Mutating an antibody Fv against a translation factor

The target is a translation factor: MSFLKRLFRRSGEIASKKPVGKFKVDSVLDDGAISGEVLDGIIYSGYKLKPKGKKIVVPIMKIMRGKEEIEFAIEYDRVILLPEDKLKVEEGEILEVYAS

The starting Fv, numbered sequentially along its heavy (H:) and light (L:) chains, is: VH: EVQLQESGPSLVKPSQTLSLTCSVTGDSISRQAYSWIRKFPGNKLEYMGYILPKGSTKYHPSLKSRISITRDTSKNQYYLQLNSVTTEDTATYYCASLLLEVWGAGTTVTVSS VL: DIVLTQSPATLSVTPGDSVSLSCRASQSIDKKLHWYQQKSHESPRLLIKYVSKLASGIPSRFSGSGSGTDFTLSINSVETEDFGMYFCQQFSSTSMTFGGGTKLEIK

Predicted structure:
């Protein structure tokens, strides 16, 4: 299986039929890290980000609060998400979050 | 929708280990964190701890030396063990989701000689 | 640990009255506070999420307000089904804690 097929299989995997959370983008940081706020739900490390209106679904590899890696974030938490692959997202965009 | 149901003994002797099971339906327990809560006589509630989707746990500091939360993802169950119980551990025990949006029915455990 | 103090301990009212239940935190918890109802022989039921967000299936006569350290659960026109225990719960710290409860009873 080629590297591209492996990447698309991971990106296209659907963990659930409905989002389990929402994340508002404040800024895009170095290495594609995304700073923002949890608007709804509980986001665990290993969940997947999906920009609205796009087919791409990318796993969250780490959740950072300041310099501390945390295992979940909840509503009102301001955190940095490190996705597996860079996402094309803009400040103020609301990303959907899906369970793994 | 997610449903939770506790099971286990209603009577445990002092110094023994209290062992409870939470059976989960409507979702895989590997997708969310799940917790144990207890309610003492006199209506005091205590959040005992939780198990994360990846299987790691977090416990209330006062219980850390005696508590264990484990799971069996193939049975979609998670478990409470509380070692060296005393009469002060008499309570109704609940399983619940991490932020307590979904609760089990509760099971009352009496610790008595 | 963050201590939550609920008052009054007991509130006796007639159906149709409007009431407010207080929960005070020993330090700021932002908006990380839930409200629960527990009737006799039942499990706790989530009423209000994050101070003011009505949980699914909860009647609109229930509402919540506050921030920081002072929080209020309001019931507009109490119905007979509303009698029971009410608890607040904070999740701002890793040691999630509950208030001592308010018993809402019929006068």
């Amino acid at each position: 299986m080629s590297f591209l097929k492996r990447l698309f299989r991971r990106s296209g995997e659907i963990a659930s039929k409905k989002p389990v959370g929402k994340f508002k983008v404040d800024s895009v940081l170095d290495d594609g890290a995304i700073s923002g706020e949890v608007l709804d739900g509980i986001i665990y490390s290993g969940y997947k980000l999906k920009p609205k209106g796009k087919k791409i679904v990318v796993p969250i590899m780490k959740i950072m609060r300041g310099k501390e890696e945390i295992e979940f974030a909840i509503e009102y938490d301001r955190v940095i998400l490190l996705p597996e692959d860079k996402l094309k997202v803009e400040e103020g965009e609301i990303l959907e979050v899906y369970a793994s | 929708e997610v449903q939770l149901q506790e099971s286990g003994p209603s009577l445990v002797k002092p110094s023994q280990t209290l062992s409870l099971t939470c059976s989960v339906t409507g979702d895989s327990i590997s997708r969310q964190a799940y917790s144990w809560i207890r309610k003492f006589p006199g209506n005091k509630l205590e959040y005992m701890g939780y198990i994360l989707p990846k299987g790691s746990t977090k416990y209330h500091p006062s219980l850390k030396s005696r508590i264990s939360i484990t799971r069996d993802t193939s049975k979609n169950q998670y478990y409470l063990q509380l070692n060296s119980v005393t009469t002060e551990d008499t309570a109704t025990y609940y399983c619940a989701s991490l932020l307590l949006e979904v609760w089990g029915a509760g099971t009352t455990v009496t610790v008595s000689s | 640990d963050i201590v939550l103090t609920q008052s009054p301990a007991t509130l006796s009212v007639t159906p149709g009255d409007s009431v407010s239940l207080s929960c005070r935190a020993s330090q700021s918890i932002d908006k990380k506070l839930h409200w629960y109802q527990q009737k006799s022989h039942e499990s706790p039921r989530l009423l209000i999420k994050y101070v003011s967000k009505l949980a699914s299936g909860i009647p609109s006569r229930f509402s919540g307000s506050g921030s920081g350290t002072d929080f209020t659960l309001s019931i507009n026109s109490v119905e007979t089904e509303d009698f029971g225990m009410y608890f607040c719960q904070q999740f701002s710290s890793t040691s999630m804690t509950f208030g001592g409860g308010t018993k809402l009873e019929i006068k």

Every structure and outcome described here is computed, and none comes from a measurement.

What does L:Lys53Tyr do in CDR-L2?

Prediction: Computed binding goes down. The lysine only grazes target Glu75, and the tyrosine only grazes target Tyr76. Elsewhere, L:Met96 comes to rest on target Phe72. These contacts do not explain the drop. The starting design remains the incumbent, the best design so far, on which the next step builds.

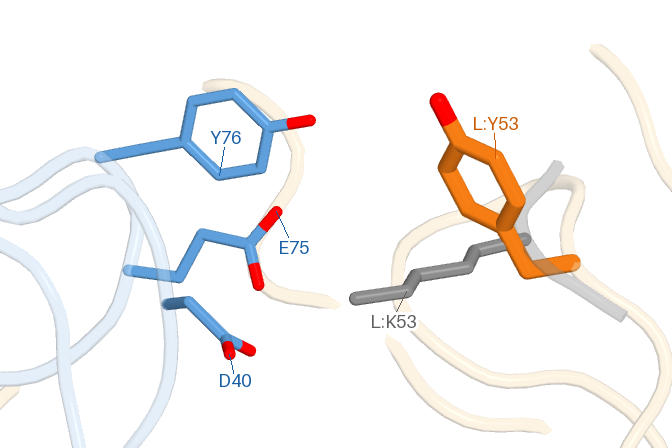
L:Lys53Tyr near target Asp40, Glu75 and Tyr76, with the old side chain gray, the new one orange and target residues blue. Dashes in these pictures mark polar contacts in a single prediction; the text follows the consensus of the predictions, so the two can differ.

How does L:Tyr50Thr fare in the same loop?

Prediction: It lowers computed binding and is dropped. The tyrosine lies against target Glu75 and Tyr76, whereas threonine reaches only Tyr76. A broad ring probably covers this stretch of target loop better than a short, branched side chain can.

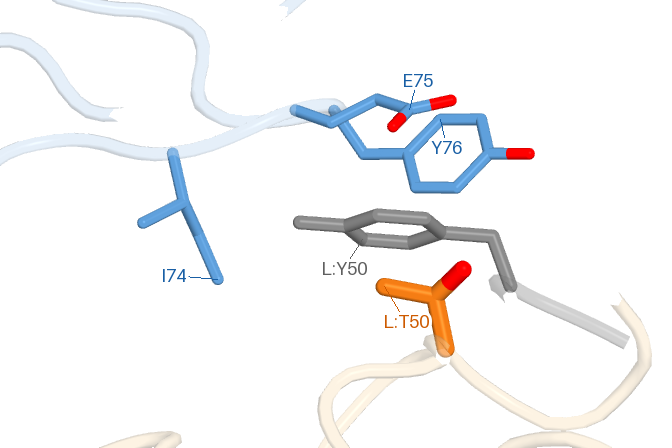
L:Tyr50Thr beside target Ile74, Glu75 and Tyr76.

What follows from H:Leu52Val in CDR-H2?

Prediction: Computed binding stays about level, so the incumbent keeps leucine. That leucine touches target Tyr44, Glu71 and Phe72, while the shorter valine retains only Glu71. Reaching the two aromatic rings from this position appears to be dispensable.

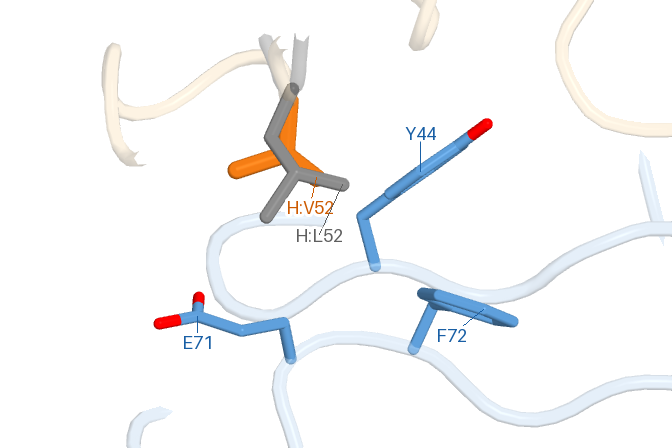
H:Leu52Val with target Tyr44, Glu71 and Phe72.

What is the effect of H:Ala33Gly in CDR-H1?

Prediction: Computed binding goes up, and this variant becomes the incumbent. Alanine both presses on target Tyr44 and forms a backbone hydrogen bond to it, and glycine keeps just the bond. Meanwhile H:Arg31 gains contact with target Ala99, and H:Lys54 touches and hydrogen-bonds to target Ser45. Removing the methyl group may let the heavy chain settle more comfortably around Tyr44.

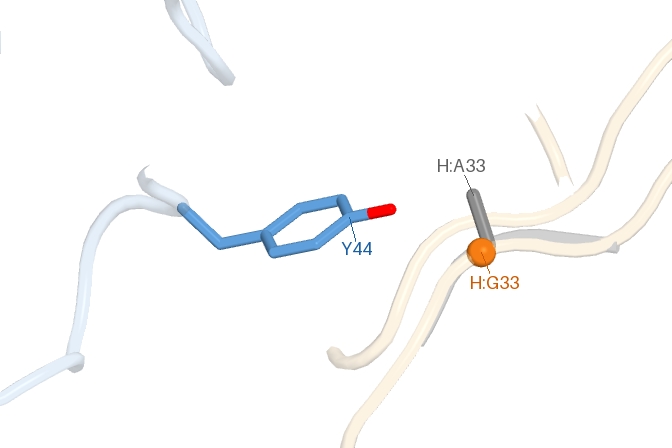
H:Ala33Gly next to target Tyr44.

How does the design respond to L:Thr94Asp in CDR-L3?

Prediction: There is little change in computed binding, and threonine stays. It has no steady target partner, and the aspartate merely brushes target Arg65 without forming a salt bridge. H:Arg31 also loses its contact with target Ala99. The opposite charges seem to meet too loosely to matter.

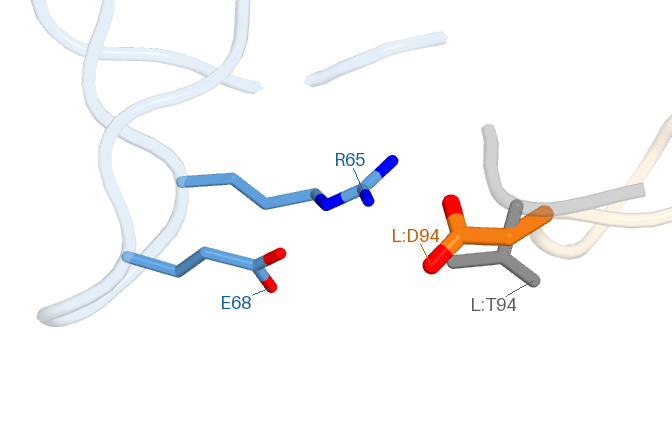
L:Thr94Asp with target Arg65 and Glu68.

What happens with H:Leu52Arg in CDR-H2?

Prediction: Computed binding falls sharply, and the mutation is discarded. In the incumbent, leucine rests on target Glu71 and Phe72. Arginine touches only Glu71 and makes no salt bridge with it. Neighbors shift too: H:Tyr50 replaces H:Ser56 as a hydrogen-bond partner of Glu71, while H:Pro53 meets target Tyr47 and L:Met96 meets Phe72. Valine gives up Phe72 at no evident cost, so the likelier problem is fitting a long, charged side chain here.

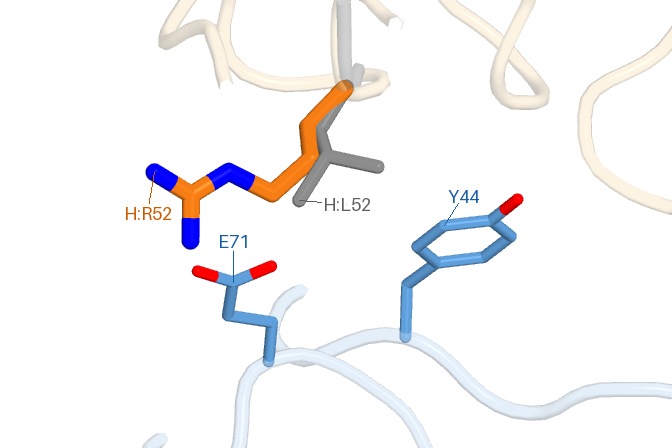
H:Leu52Arg near target Tyr44 and Glu71, with the old binder laid onto the new pose.

What comes of H:Lys54Ser + L:Lys32His + L:Ser92Asn, in CDR-H2, CDR-L1 and CDR-L3?

Prediction: Computed binding rises, and all three mutations enter the incumbent. L:Lys32 has a salt bridge with target Asp77 but sits near the like charge of target Arg65. Histidine gives up the bridge, stays against target Ile74 and hydrogen-bonds to the backbone of target Glu75. Being mostly neutral, it plausibly relieves the repulsion.

H:Ser54 loses the lysine's contacts with target Ser45, and L:Asn92 skims target Arg65, Phe72 and Ile74 where serine has no steady partner. Elsewhere, H:Gln32 gains a hydrogen bond to target Tyr44, H:Pro53 meets target Tyr47 and L:Ser93 meets Phe72. The step cannot show which mutation deserves the credit.

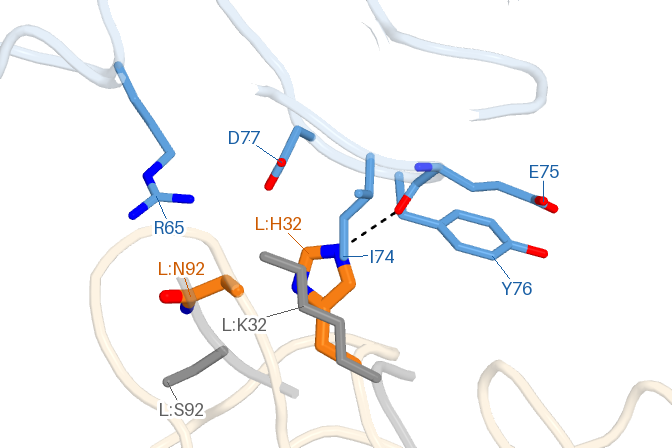
L:Lys32His + L:Ser92Asn among target Arg65, Ile74, Glu75, Tyr76 and Asp77.

Where does H:Gly33Phe in CDR-H1 take the design?

Prediction: Computed binding goes far down, so glycine stays. The new ring leans on target Tyr44, but the backbone hydrogen bond to that residue disappears. So do the H:Gln32 bond to Tyr44 and the contacts of H:Arg31 and H:Pro53 with target Tyr47. Bulk here probably pushes the loop away from both tyrosines.

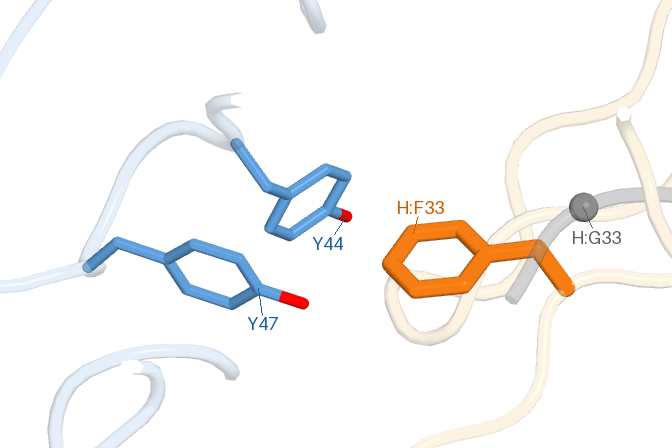
H:Gly33Phe with target Tyr44 and Tyr47.

How does H:Ser56Tyr + L:His32Lys + L:Phe91Trp turn out?

Prediction: The combination brings computed binding down and is not kept. In CDR-H2, H:Tyr56 lies against target Glu71 but lacks the serine's hydrogen bond to it. In CDR-L1, the restored lysine trades the bond to the target Glu75 backbone for the salt bridge with target Asp77, again close to target Arg65. In CDR-L3, tryptophan contacts target Ile74 where phenylalanine contacts target Phe72. H:Gln32 also loses its bond to target Tyr44. Lost hydrogen bonds and renewed repulsion may both contribute, but no mutation is isolated.

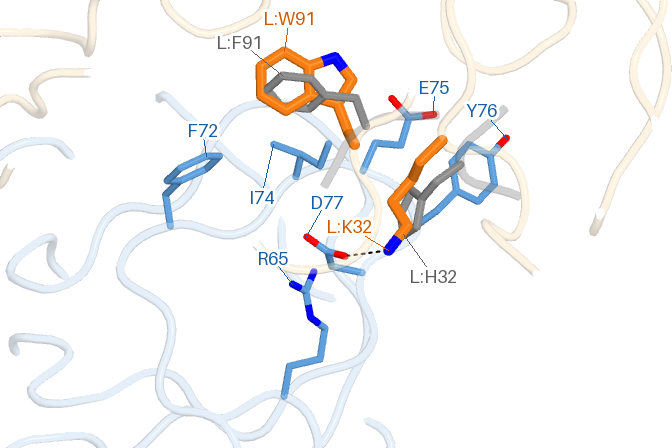
L:His32Lys + L:Phe91Trp among target Arg65, Phe72, Ile74, Glu75, Tyr76 and Asp77.

What does H:Ser30Thr do in CDR-H1?

Prediction: Computed binding hardly moves, and the incumbent stands. Either side chain leaves this position in only glancing contact with target Tyr47, so the added methyl group apparently finds nothing to engage.

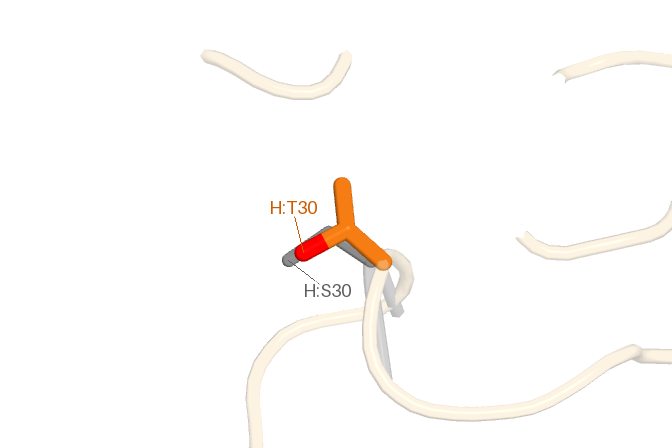
H:Ser30Thr, with no target residue close enough to be drawn.

What is the result of H:Leu98Ile in CDR-H3?

Prediction: Computed binding is about the same, and leucine is retained. It nestles against target Ile42, Tyr44 and Phe72, while isoleucine, which branches nearer the backbone, keeps only Phe72. A hydrophobic side chain against that ring may be enough here.

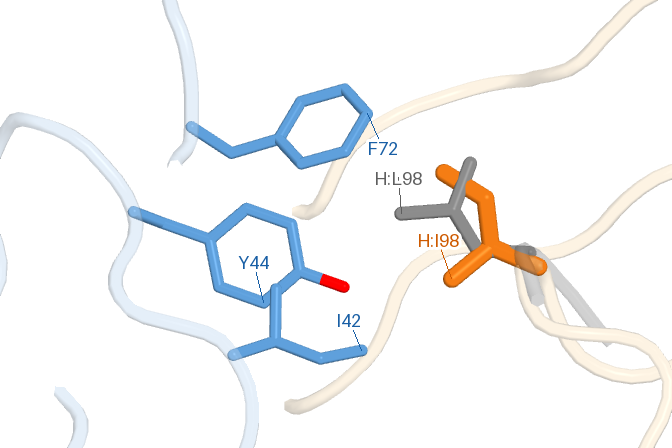
H:Leu98Ile with target Ile42, Tyr44 and Phe72.

How does L:Lys31Phe fare in CDR-L1?

Prediction: It leaves computed binding essentially unchanged and is not adopted. Both residues lie against target Tyr76. The hydrocarbon stem of lysine probably serves as well as a ring, and its charge seems unimportant.

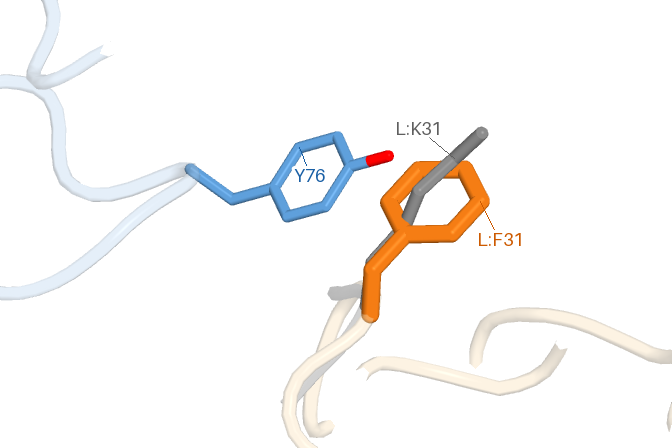
L:Lys31Phe beside target Tyr76.

What follows from L:Ser93Gly in CDR-L3?

Prediction: Computed binding holds roughly steady, so serine remains. Serine touches target Phe72 and hydrogen-bonds to its backbone, whereas glycine scarcely reaches it. A new backbone hydrogen bond from H:Ser30 to target Tyr47 may offset that loss.

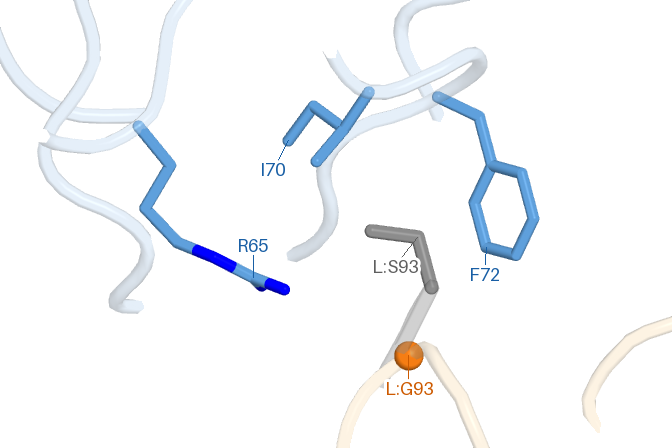
L:Ser93Gly with target Arg65, Ile70 and Phe72.

What happens with H:Ile29Val in CDR-H1?

Prediction: Computed binding goes up, and valine joins the incumbent. Neither residue has a lasting contact with the target, but the next three positions all gain one. H:Ser30 makes a backbone hydrogen bond to target Tyr47, H:Arg31 bonds to the backbone of target Lys18, and H:Gln32 settles against target Tyr44. The effect is presumably indirect, with the smaller side chain changing how the loop sits.

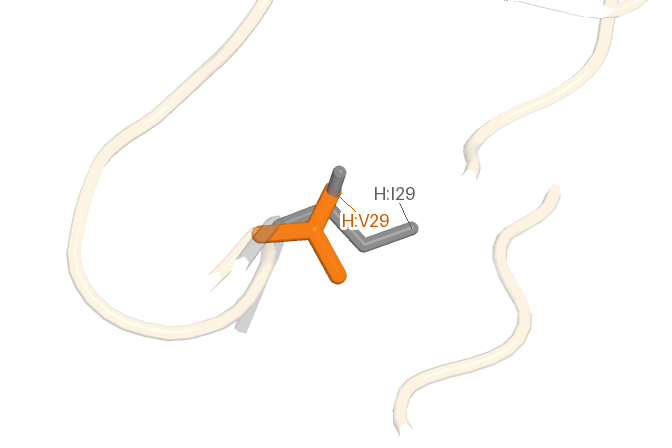
H:Ile29Val, with no target residue near enough to appear.

How does the design respond to H:Pro53Asp in CDR-H2?

Prediction: Computed binding drops steeply, and proline stays. Its ring sits against target Tyr44 and Tyr47, while aspartate finds no steady partner. The hydrogen bonds from H:Gln32 and H:Gly33 to Tyr44 vanish, as does the one from H:Arg31 to target Lys18. Proline likely supplies both a rigid turn and a nonpolar surface for the tyrosines, and aspartate offers neither.

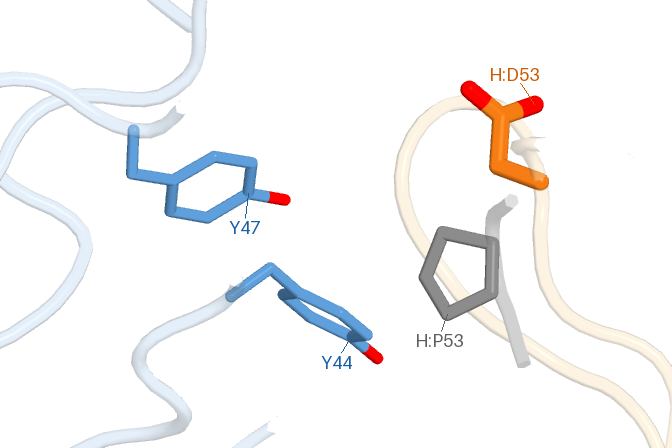
H:Pro53Asp near target Tyr44 and Tyr47.

What comes of H:Arg31Leu + H:Gly33Lys + L:Tyr50Phe?

Prediction: Together they send computed binding far down, and none is kept. In CDR-H1, leucine loses the arginine's hydrogen bonds to target Lys18 and Tyr47, and lysine presses on target Tyr44 without glycine's backbone bond. H:Ser30 loses its bond to Tyr47, and H:Gln32 lets go of Tyr44.

In CDR-L2, phenylalanine still covers target Glu75 and Tyr76 and adds target Ile74, while L:His32 gains contact with target Tyr76 and Asp77. The losses thus point to CDR-H1, although the three effects cannot be separated.

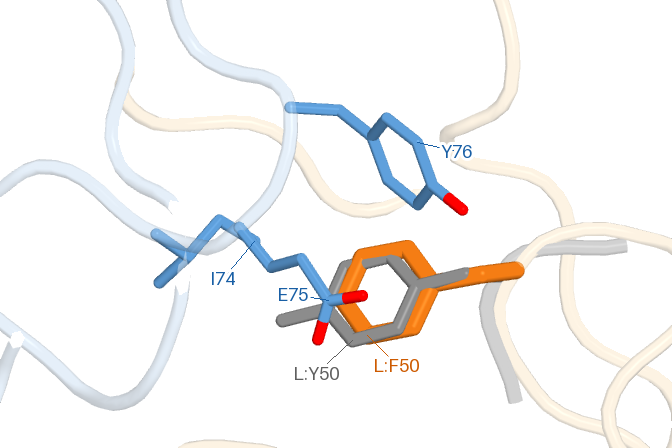
L:Tyr50Phe beside target Ile74, Glu75 and Tyr76.

How does H:Gly33Ala + H:Leu52Asn + L:Ser93Met turn out?

Prediction: There is a large fall in computed binding, and the incumbent stands. In CDR-H1, alanine keeps the backbone bond to target Tyr44 and again presses on that residue. In CDR-H2, asparagine retains target Glu71 but loses target Phe72. In CDR-L3, methionine rests on target Arg65, giving up the serine's hold on Phe72.

H:Arg31 shifts from target Lys18 to target Ala99 and Ser100, H:Ser54 bonds to Glu71, and H:Ser30 and H:Gln32 lose their bonds to target Tyr47 and Tyr44. Restoring alanine reverses an earlier gain and probably contributes, but its share is unknown.

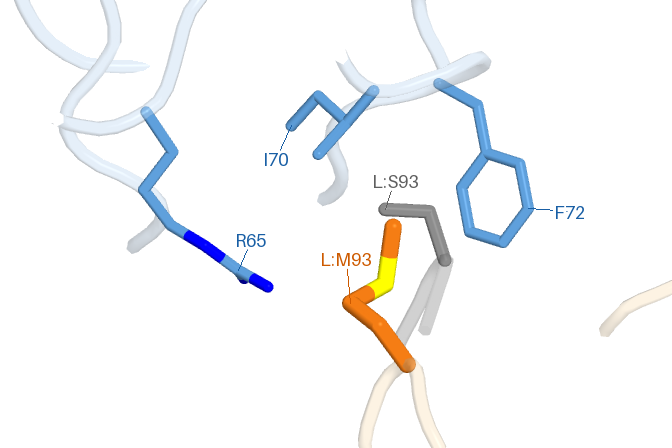
L:Ser93Met with target Arg65, Ile70 and Phe72.

What is the effect of H:Leu52Tyr in CDR-H2?

Prediction: Computed binding goes down sharply, so leucine stays. Tyrosine touches the same target residues, Glu71 and Phe72, yet CDR-H1 loses hydrogen bonds to target Lys18, Tyr44 and Tyr47. New contacts elsewhere with target Glu71, Tyr76 and Ala99 do not compensate. As with arginine, an oversized side chain seems to disturb the fit of other residues.

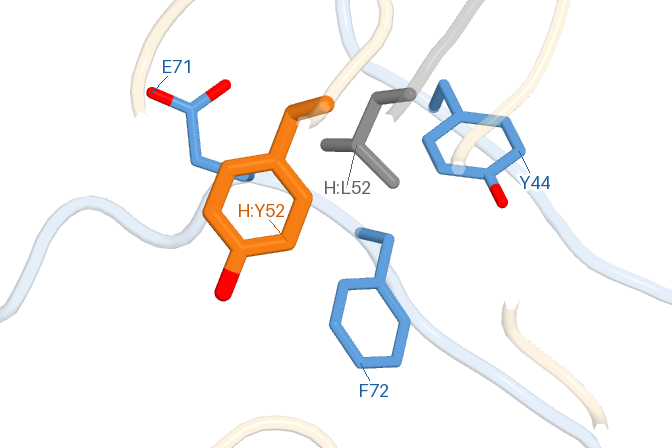
H:Leu52Tyr with target Tyr44, Glu71 and Phe72.

The best design overall carries H:Ile29Val + H:Ala33Gly + H:Lys54Ser + L:Lys32His + L:Ser92Asn. Its computed binding is far above that of the start, and its interface is predicted with confidence.

Its sequence is: VH: EVQLQESGPSLVKPSQTLSLTCSVTGDSVSRQGYSWIRKFPGNKLEYMGYILPSGSTKYHPSLKSRISITRDTSKNQYYLQLNSVTTEDTATYYCASLLLEVWGAGTTVTVSS VL: DIVLTQSPATLSVTPGDSVSLSCRASQSIDKHLHWYQQKSHESPRLLIKYVSKLASGIPSRFSGSGSGTDFTLSINSVETEDFGMYFCQQFNSTSMTFGGGTKLEIK

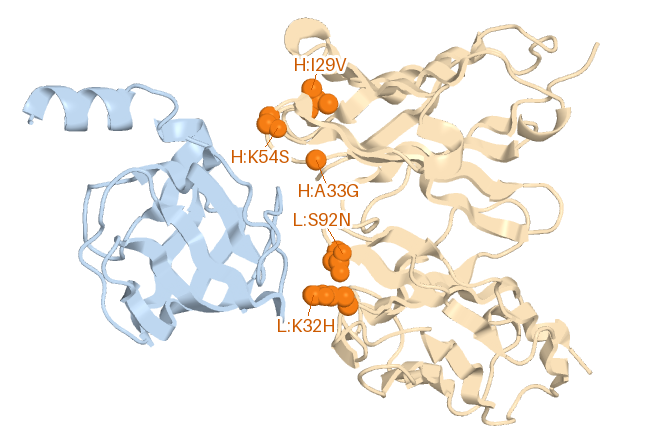
The whole final complex, with the target pale blue, the binder pale orange and the side chains that differ from the start as orange spheres.

The predictions favor a heavy chain that fits closely around target Tyr44 and Tyr47. H:Ser30 through H:Gly33 supply hydrogen bonds, several through the backbone, so the shape of this loop appears central. Glycine is preferred at H:33, valine at H:29 and proline at H:53, where the ring meets both tyrosines.

Around target Ile42, Phe72 and Ile74, the favored design places the aromatic H:Tyr50 and L:Phe91 alongside medium-sized hydrophobic residues at H:52, H:98 and H:99. Valine is tolerated at H:52 and isoleucine at H:98, and H:Ser56 adds a hydrogen bond to target Glu71. Along target Glu75 and Tyr76, tyrosine is preferred to threonine at L:50 and lysine to tyrosine at L:53, where the lysine ends up in a salt bridge with Glu75. L:31 accepts lysine or phenylalanine. Histidine at L:32, near target Arg65, looks preferable to lysine, though only combined mutations support this.

The predictions argue most strongly against bulk at H:33, arginine or tyrosine at H:52 and aspartate at H:53. New contacts elsewhere do not rescue computed binding in any step that costs CDR-H1 hydrogen bonds to the target's tyrosines.